The target is a Fic family protein from Halorhabdus.

Target sequence: MDTDDDLPTVEDVHTIHDEISETYDLKYPGVRDRFADEKVKQLLEKAREYDDDFRRAAVILRKLPSLHVFEDGNKRTAYLVVVEYLDRRNLEPAKSGEVVERVMRCRKRFSVEEIAEWLEDGSIDEDRLREE

Starting nanobody, numbered sequentially along the chain: QVQLVESGGGLVQAGGSLRLSCAASRRRLINKVIAWFRQAPGKEREFVAKIIYVFDYPTYGDSVKGRFTISRDNAEYLVYLQMDSLKPEDTAVYYCAASRVKNMRLPEEDYLYWGQGTQVTVSS

Predicted complex (target, then binder):
């Protein structure tokens, strides 16, 4: 049974976004939705209901960018939040580089289970990664 | 835990080039931020360059922009620092360090893993 100590917090999301904003020199580094913190908390509580680290990470990765917490950098922030969580669990994502951006752009085409599998071993349906 | 070992330091004339390597063992670097720092005698340690490994995204200190390039290998165990147009003021011990992605902009004390350092000496 996993513990609540390791899941990302609302503070982690904001801290990582601050890191992204500075590193990428984002044009719009601010918060878009001032009520987003409660939505982030609800998402993290939903993720806790899964009993597997990669499925928890996948729920966050798939849904966090769609909360539009920030004006810019939502996808990159969500991915680094997931990387941080997995690191706390002594785990790591299977893939890095350009494919990460492609999966994040197409994330809504995949189930939580499919994203979890991609995080764990890199398996993903390549036909659904192609942009139209 | 990841262990880091630097290599590639040495003596070079001003205007010359060197390539430093940072080799990881035990674990891949995929979930880390990897940085190079340097320390000249009598000076505080200075940030040189970093890379967000998972995104292959580099950032540089102002004093080395345009002259130094940080990169990674595809096997995810190596980070390189290509140093071109070297100046005497680049003389320092160069350290490779790794940190968690949430601690990537903070001062050197936030980096969890450090190599032993490699000396770079640039003669006038």

All structures and effects on binding described here are computed predictions, and none has been measured.

The first candidate makes the CDR3 substitutions K102H and E108P, and it scores above the starting design. Lys102 forms a salt bridge with target Asp12 but sits near the like-charged Arg88. His102 hydrogen-bonds to Asp12, adds packing on target Thr15 and avoids that charge pairing. Position 108 has no stable contact either way, though proline could stiffen the loop. Either substitution may be responsible, and both enter the baseline.

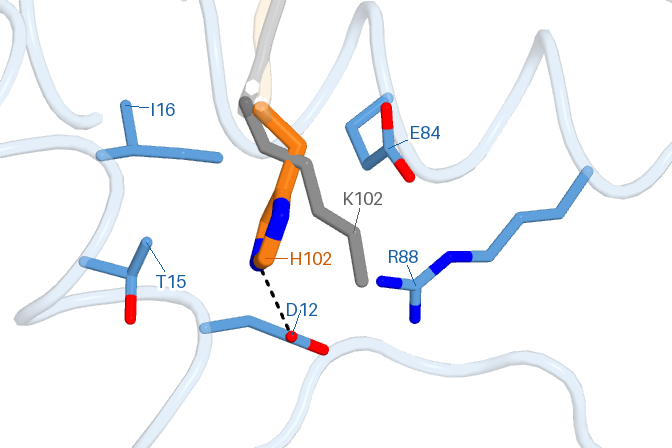
K102H beside target Asp12, Thr15, Ile16, Glu84 and Arg88, with the old side chain gray, the new one orange and target residues blue. In every panel, a dashed line is a polar contact in that particular model; the discussion ignores those that don't recur across predictions.

With F55W and Y57W in CDR2, the modelled interaction gets much weaker. Phe55 rests against target Arg76, Tyr79, Leu80 and Val100, whereas Trp55 leaves Leu80 for the target's Met104. Trp57 keeps target Tyr24 but trades Thr23 for Ile20 and Arg76. The larger rings may fit poorly despite their new contacts, and neither is kept.

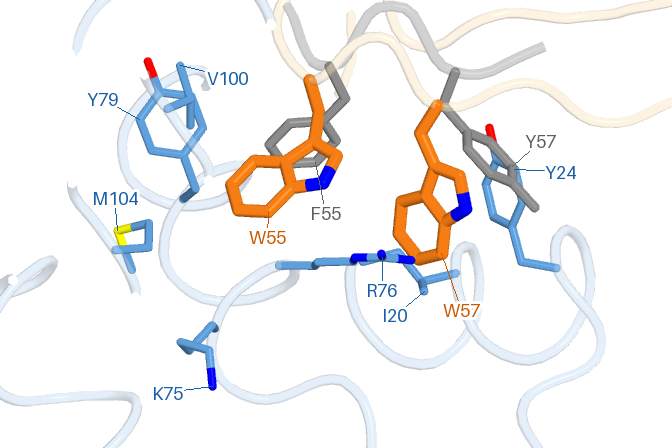
F55W and Y57W among target Ile20, Tyr24, Arg76, Tyr79, Val100 and Met104.

Pairing N31H in CDR1 with F55R is predicted to bind far worse. The substitutions remove Asn31, which hydrogen-bonds to target Asp87, and put a positive charge at a largely hydrophobic site beside target Arg76. Either could hurt, but the binder cannot be placed reliably enough to tell.

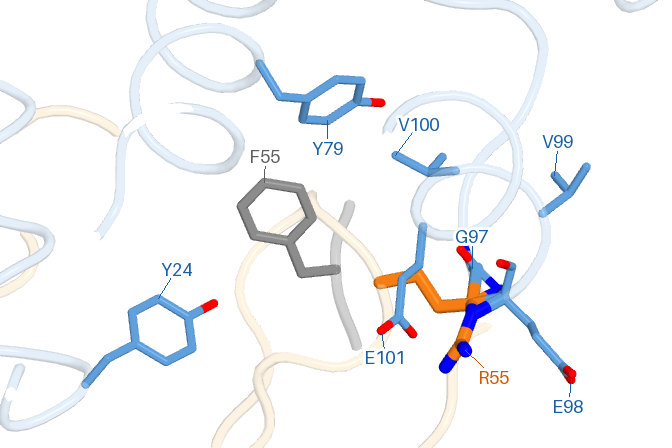
F55R with target Tyr24, Tyr79 and the stretch from Gly97 to Glu101.

Y57L with R100K in CDR3 comes out far behind in the prediction. Leu57 stays on target Tyr24 and reaches Arg76, but loses Thr23. The binder's Arg100 forms salt bridges with target Glu84 and Asp87, which lysine only grazes. Arginine's broad guanidinium group may span these acids in a way that lysine's amine cannot.

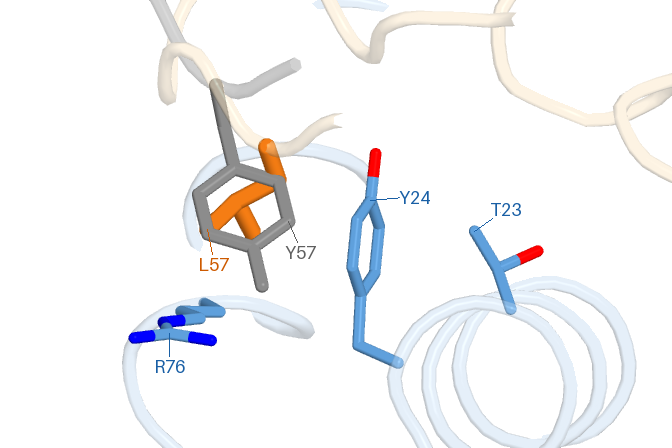
Y57L beside target Thr23, Tyr24 and Arg76.

I52Y in CDR2 and M104T in CDR3 are together predicted to destabilize the complex greatly. In the baseline, binder Ile52 lies against target Thr23, and binder Met104 against target Glu19. Crowding by tyrosine or lost reach with threonine is plausible, but there is no dependable pose to support either explanation.

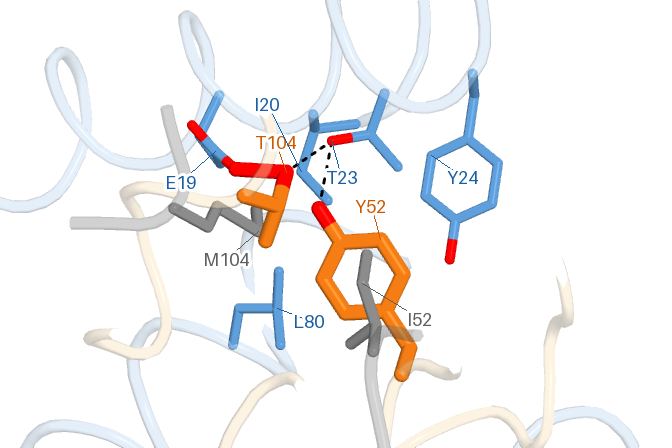
I52Y and M104T with target Glu19, Ile20, Thr23, Tyr24 and Leu80.

The CDR2 pair I52V and Y53F scores below the baseline. The shorter Val52 almost loses touch with target Thr23, while Phe53 just brushes target Ser96, where tyrosine had no consistent contact. Elsewhere, binder His102 leaves target Asp12 and Thr15 and gains a hydrogen bond to Glu84, so the cost may not be purely local.

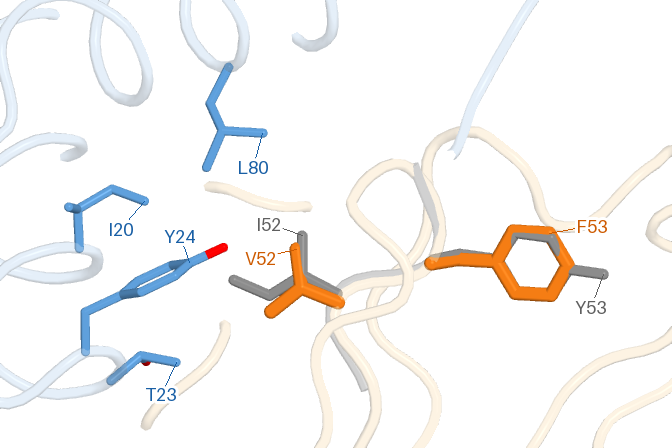
I52V and Y53F with target Ile20, Thr23, Tyr24 and Leu80.

A candidate carrying K50S and D56S, both in CDR2, is predicted to bind much worse. Lys50 lies against target Thr23 and hydrogen-bonds to it, whereas Asp56 has no regular partner. Serine is probably too short to replace the lysine, although the new pose is too uncertain to confirm this.

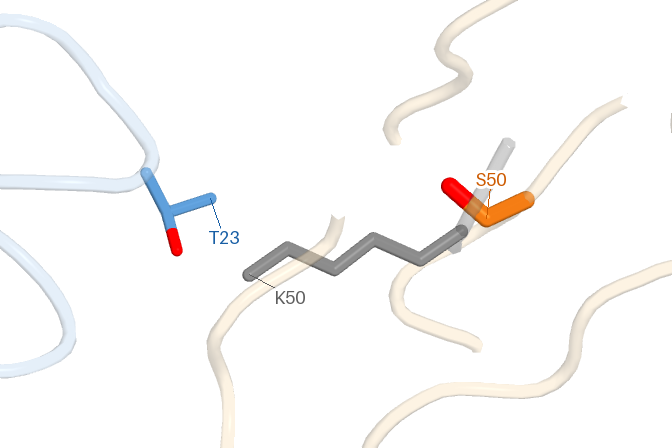
K50S beside target Thr23.

K32T in CDR1 and R105Y in CDR3 weaken the modelled interaction sharply. Both remove salt bridges, from Lys32 to target Asp87 and from Arg105 to target Glu19. Thr32 finds no lasting partner, and Tyr105 settles against target Glu22. Lost charge pairing on this acidic surface is a likely contributor, and binder Arg28 and Lys50 also lose interactions.

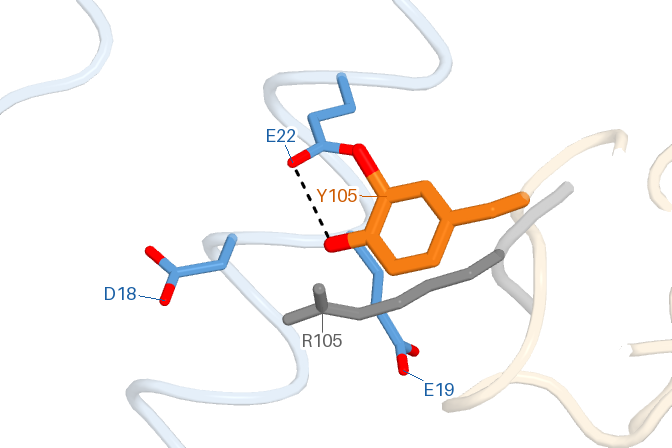
R105Y near target Asp18, Glu19 and Glu22.

Combining I30W in CDR1 with Y57W scores far below the baseline. Like isoleucine, Trp30 contacts target Glu92, Pro93 and Ser96, and it adds Val83 and a hydrogen bond to the Pro93 backbone. Trp57 again leaves target Thr23, which also loses its hydrogen bond from binder Lys50 and its packing with Ile52. With binder Lys32's salt bridge gone too, the added bulk seems to displace more than it gains.

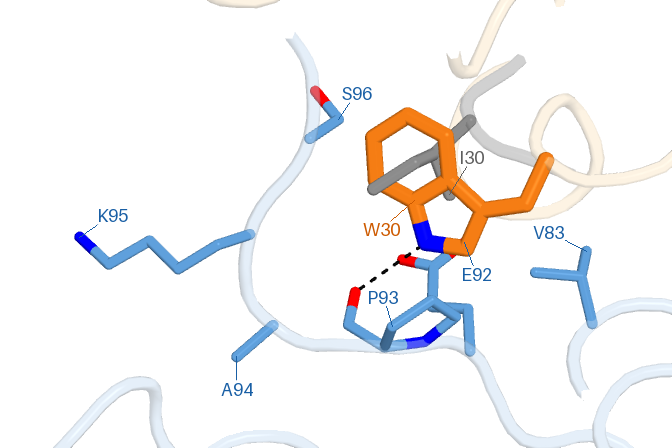
I30W against target Val83 and the loop from Glu92 to Ser96.

H102K with R105G comes out ahead in the prediction. The restored Lys102 regains its salt bridge to target Asp12, while Gly105 gives up the one to target Glu19, and binder Asp110 now sits near that same acid. These contacts do not readily explain the gain, though glycine may let CDR3 relax. The baseline now differs from the start by R105G and E108P.

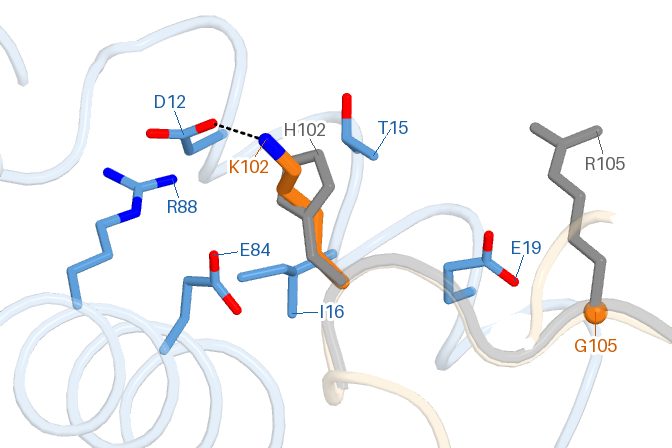
H102K and R105G with target Asp12, Thr15, Ile16, Glu19, Glu84 and Arg88.

F55Y and Y57M together are predicted to destabilize the complex severely. Tyr55 keeps all of phenylalanine's partners and adds target Glu101, while Met57 holds target Tyr24 but exchanges Thr23 for Arg76. The cost could come from burying a hydroxyl at 55 or from losing the ring at 57.

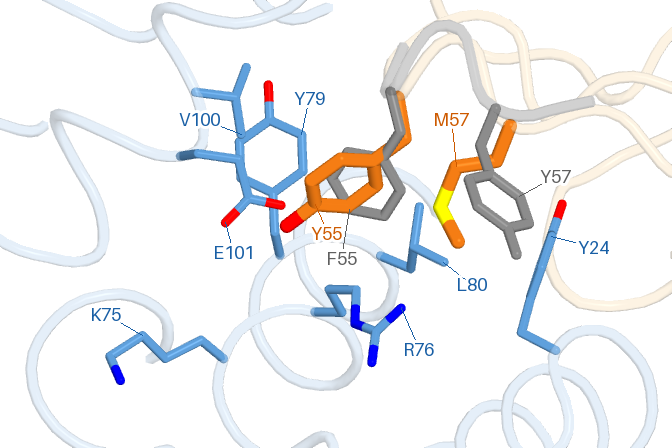
F55Y and Y57M among target Tyr24, Arg76, Tyr79, Leu80, Val100 and Glu101.

When K32V accompanies F55W, the modelled interaction gets far weaker. Valine cannot keep the salt bridge to target Asp87, and Trp55 again swaps target Leu80 for Met104. The binder also shifts, with its Arg28 and Ile30 losing interactions with target Glu92, which suggests that one or both replaced residues help set the pose.

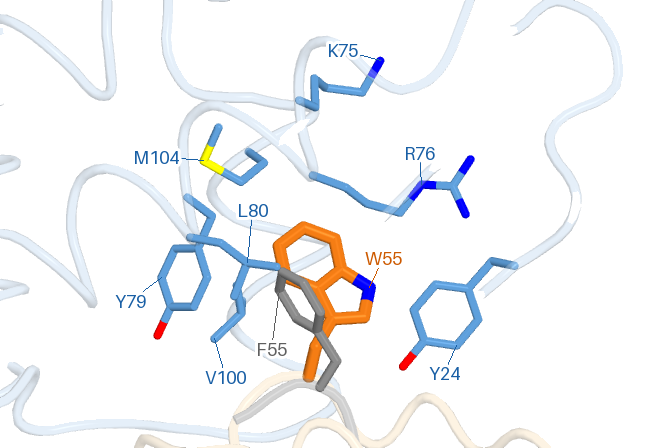
F55W with target Arg76, Tyr79, Leu80, Val100 and Met104.

The candidate with R28T in CDR1 and Y53W is predicted to bind better. Thr28 drops arginine's salt bridge to target Glu92, and Trp53, like tyrosine, only skims target Ser96. The benefit may be indirect, since binder Asn31 gains packing on target Val83 and Glu92 and a hydrogen bond to the Leu91 backbone. Neither substitution can be credited alone, and both join the baseline.

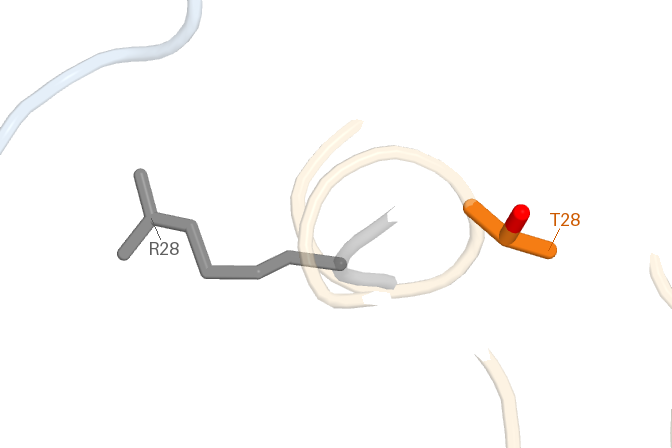
R28T with the old binder laid onto the new pose and no target residue close enough to draw.

F55L plus M104P falls far behind this baseline in the prediction. The pair removes the aromatic ring beside target Tyr79 and the methionine lying on target Glu19 and Ile20. Proline may also distort CDR3, but no trustworthy pose emerges to show the cause.

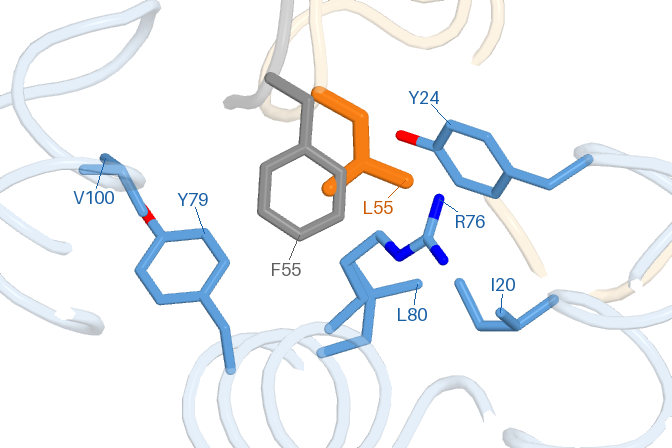
F55L amid target Ile20, Tyr24, Arg76, Tyr79, Leu80 and Val100.

F55W with D56Q scores far below the baseline. Trp55 moves off target Leu80 and Val100 toward Tyr24 and Glu101, and Gln56 loses aspartate's faint contact with target Gly97. Hydrogen bonds from binder Val54 to Gly97 and from binder Arg72 to target Ser96 also disappear, as if the larger ring pushes the binder off this loop.

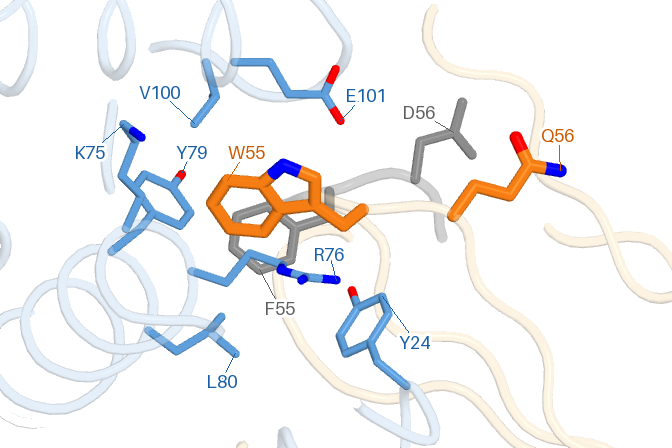
F55W and D56Q with target Tyr24, Arg76, Tyr79, Leu80, Val100 and Glu101.

With F55L and K102Y, predicted binding is much worse. Leu55 retains target Tyr79 and Leu80 but no longer reaches Arg76 or Val100. Tyr102 stays against target Ile16 and Glu84 without lysine's salt bridge to Asp12. An underfilled site and a lost charge pair could both contribute, and the baseline stands.

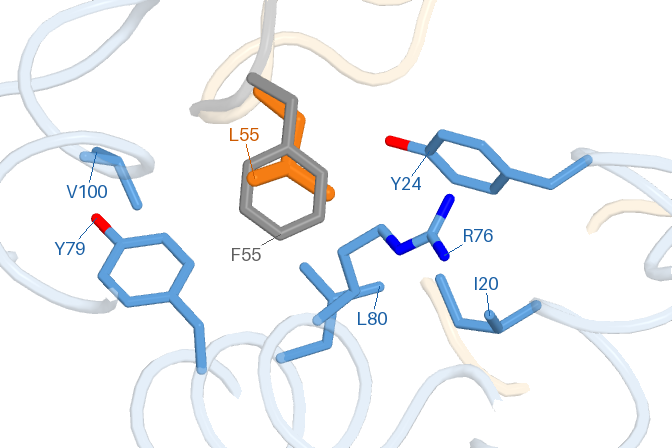
F55L shown with target Arg76, Tyr79, Leu80 and Val100.

The best design carries R28T, Y53W, R105G and E108P. Its interface is modelled with confidence, and it is predicted to bind far better than the start.

Final sequence: QVQLVESGGGLVQAGGSLRLSCAASRRTLINKVIAWFRQAPGKEREFVAKIIWVFDYPTYGDSVKGRFTISRDNAEYLVYLQMDSLKPEDTAVYYCAASRVKNMGLPPEDYLYWGQGTQVTVSS

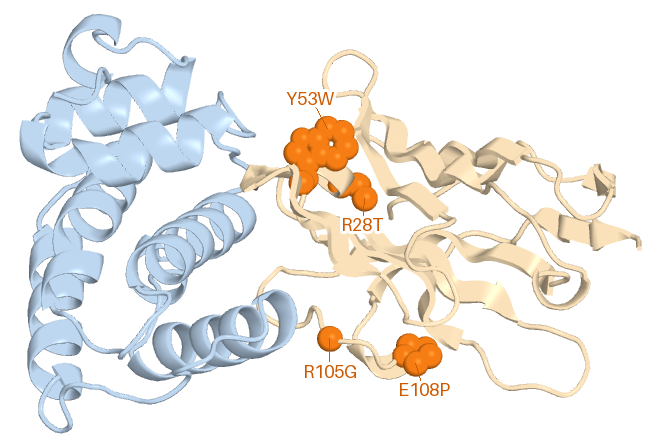
The whole final complex, with the target pale blue, the binder pale orange and side chains that differ from the start as orange spheres.

The predictions favor a closely fitted CDR2 core. Binder position 55 appears to want phenylalanine, which reaches target Arg76, Tyr79, Leu80 and Val100 without adding a polar group. Tyrosine at 57 covers target Thr23 and Tyr24, supported by lysine at 50 and, less clearly, isoleucine at 52. Every candidate that alters one of these scores lower, although each carries a second substitution, so the individual preferences are inferred.

Around that core, the favored designs meet the target's acids with polar and positive side chains: binder Asn31 and Lys32 at Asp87, Arg100 at Glu84, and lysine or histidine at 102 facing Asp12. They also keep hydrophobic packing from binder Val54, Val101 and Met104, and hydrogen bonds to target Ser96 and Gly97. Not every salt bridge is needed, as those from binder positions 28 and 105 vanish in candidates that score higher.

The predictions argue against tryptophan at 55 or 57, replacing either ring with a nonaromatic side chain, and removing the charge at 32. They favor keeping the core intact and varying its edges, at binder positions such as 28, 53, 105 and 108.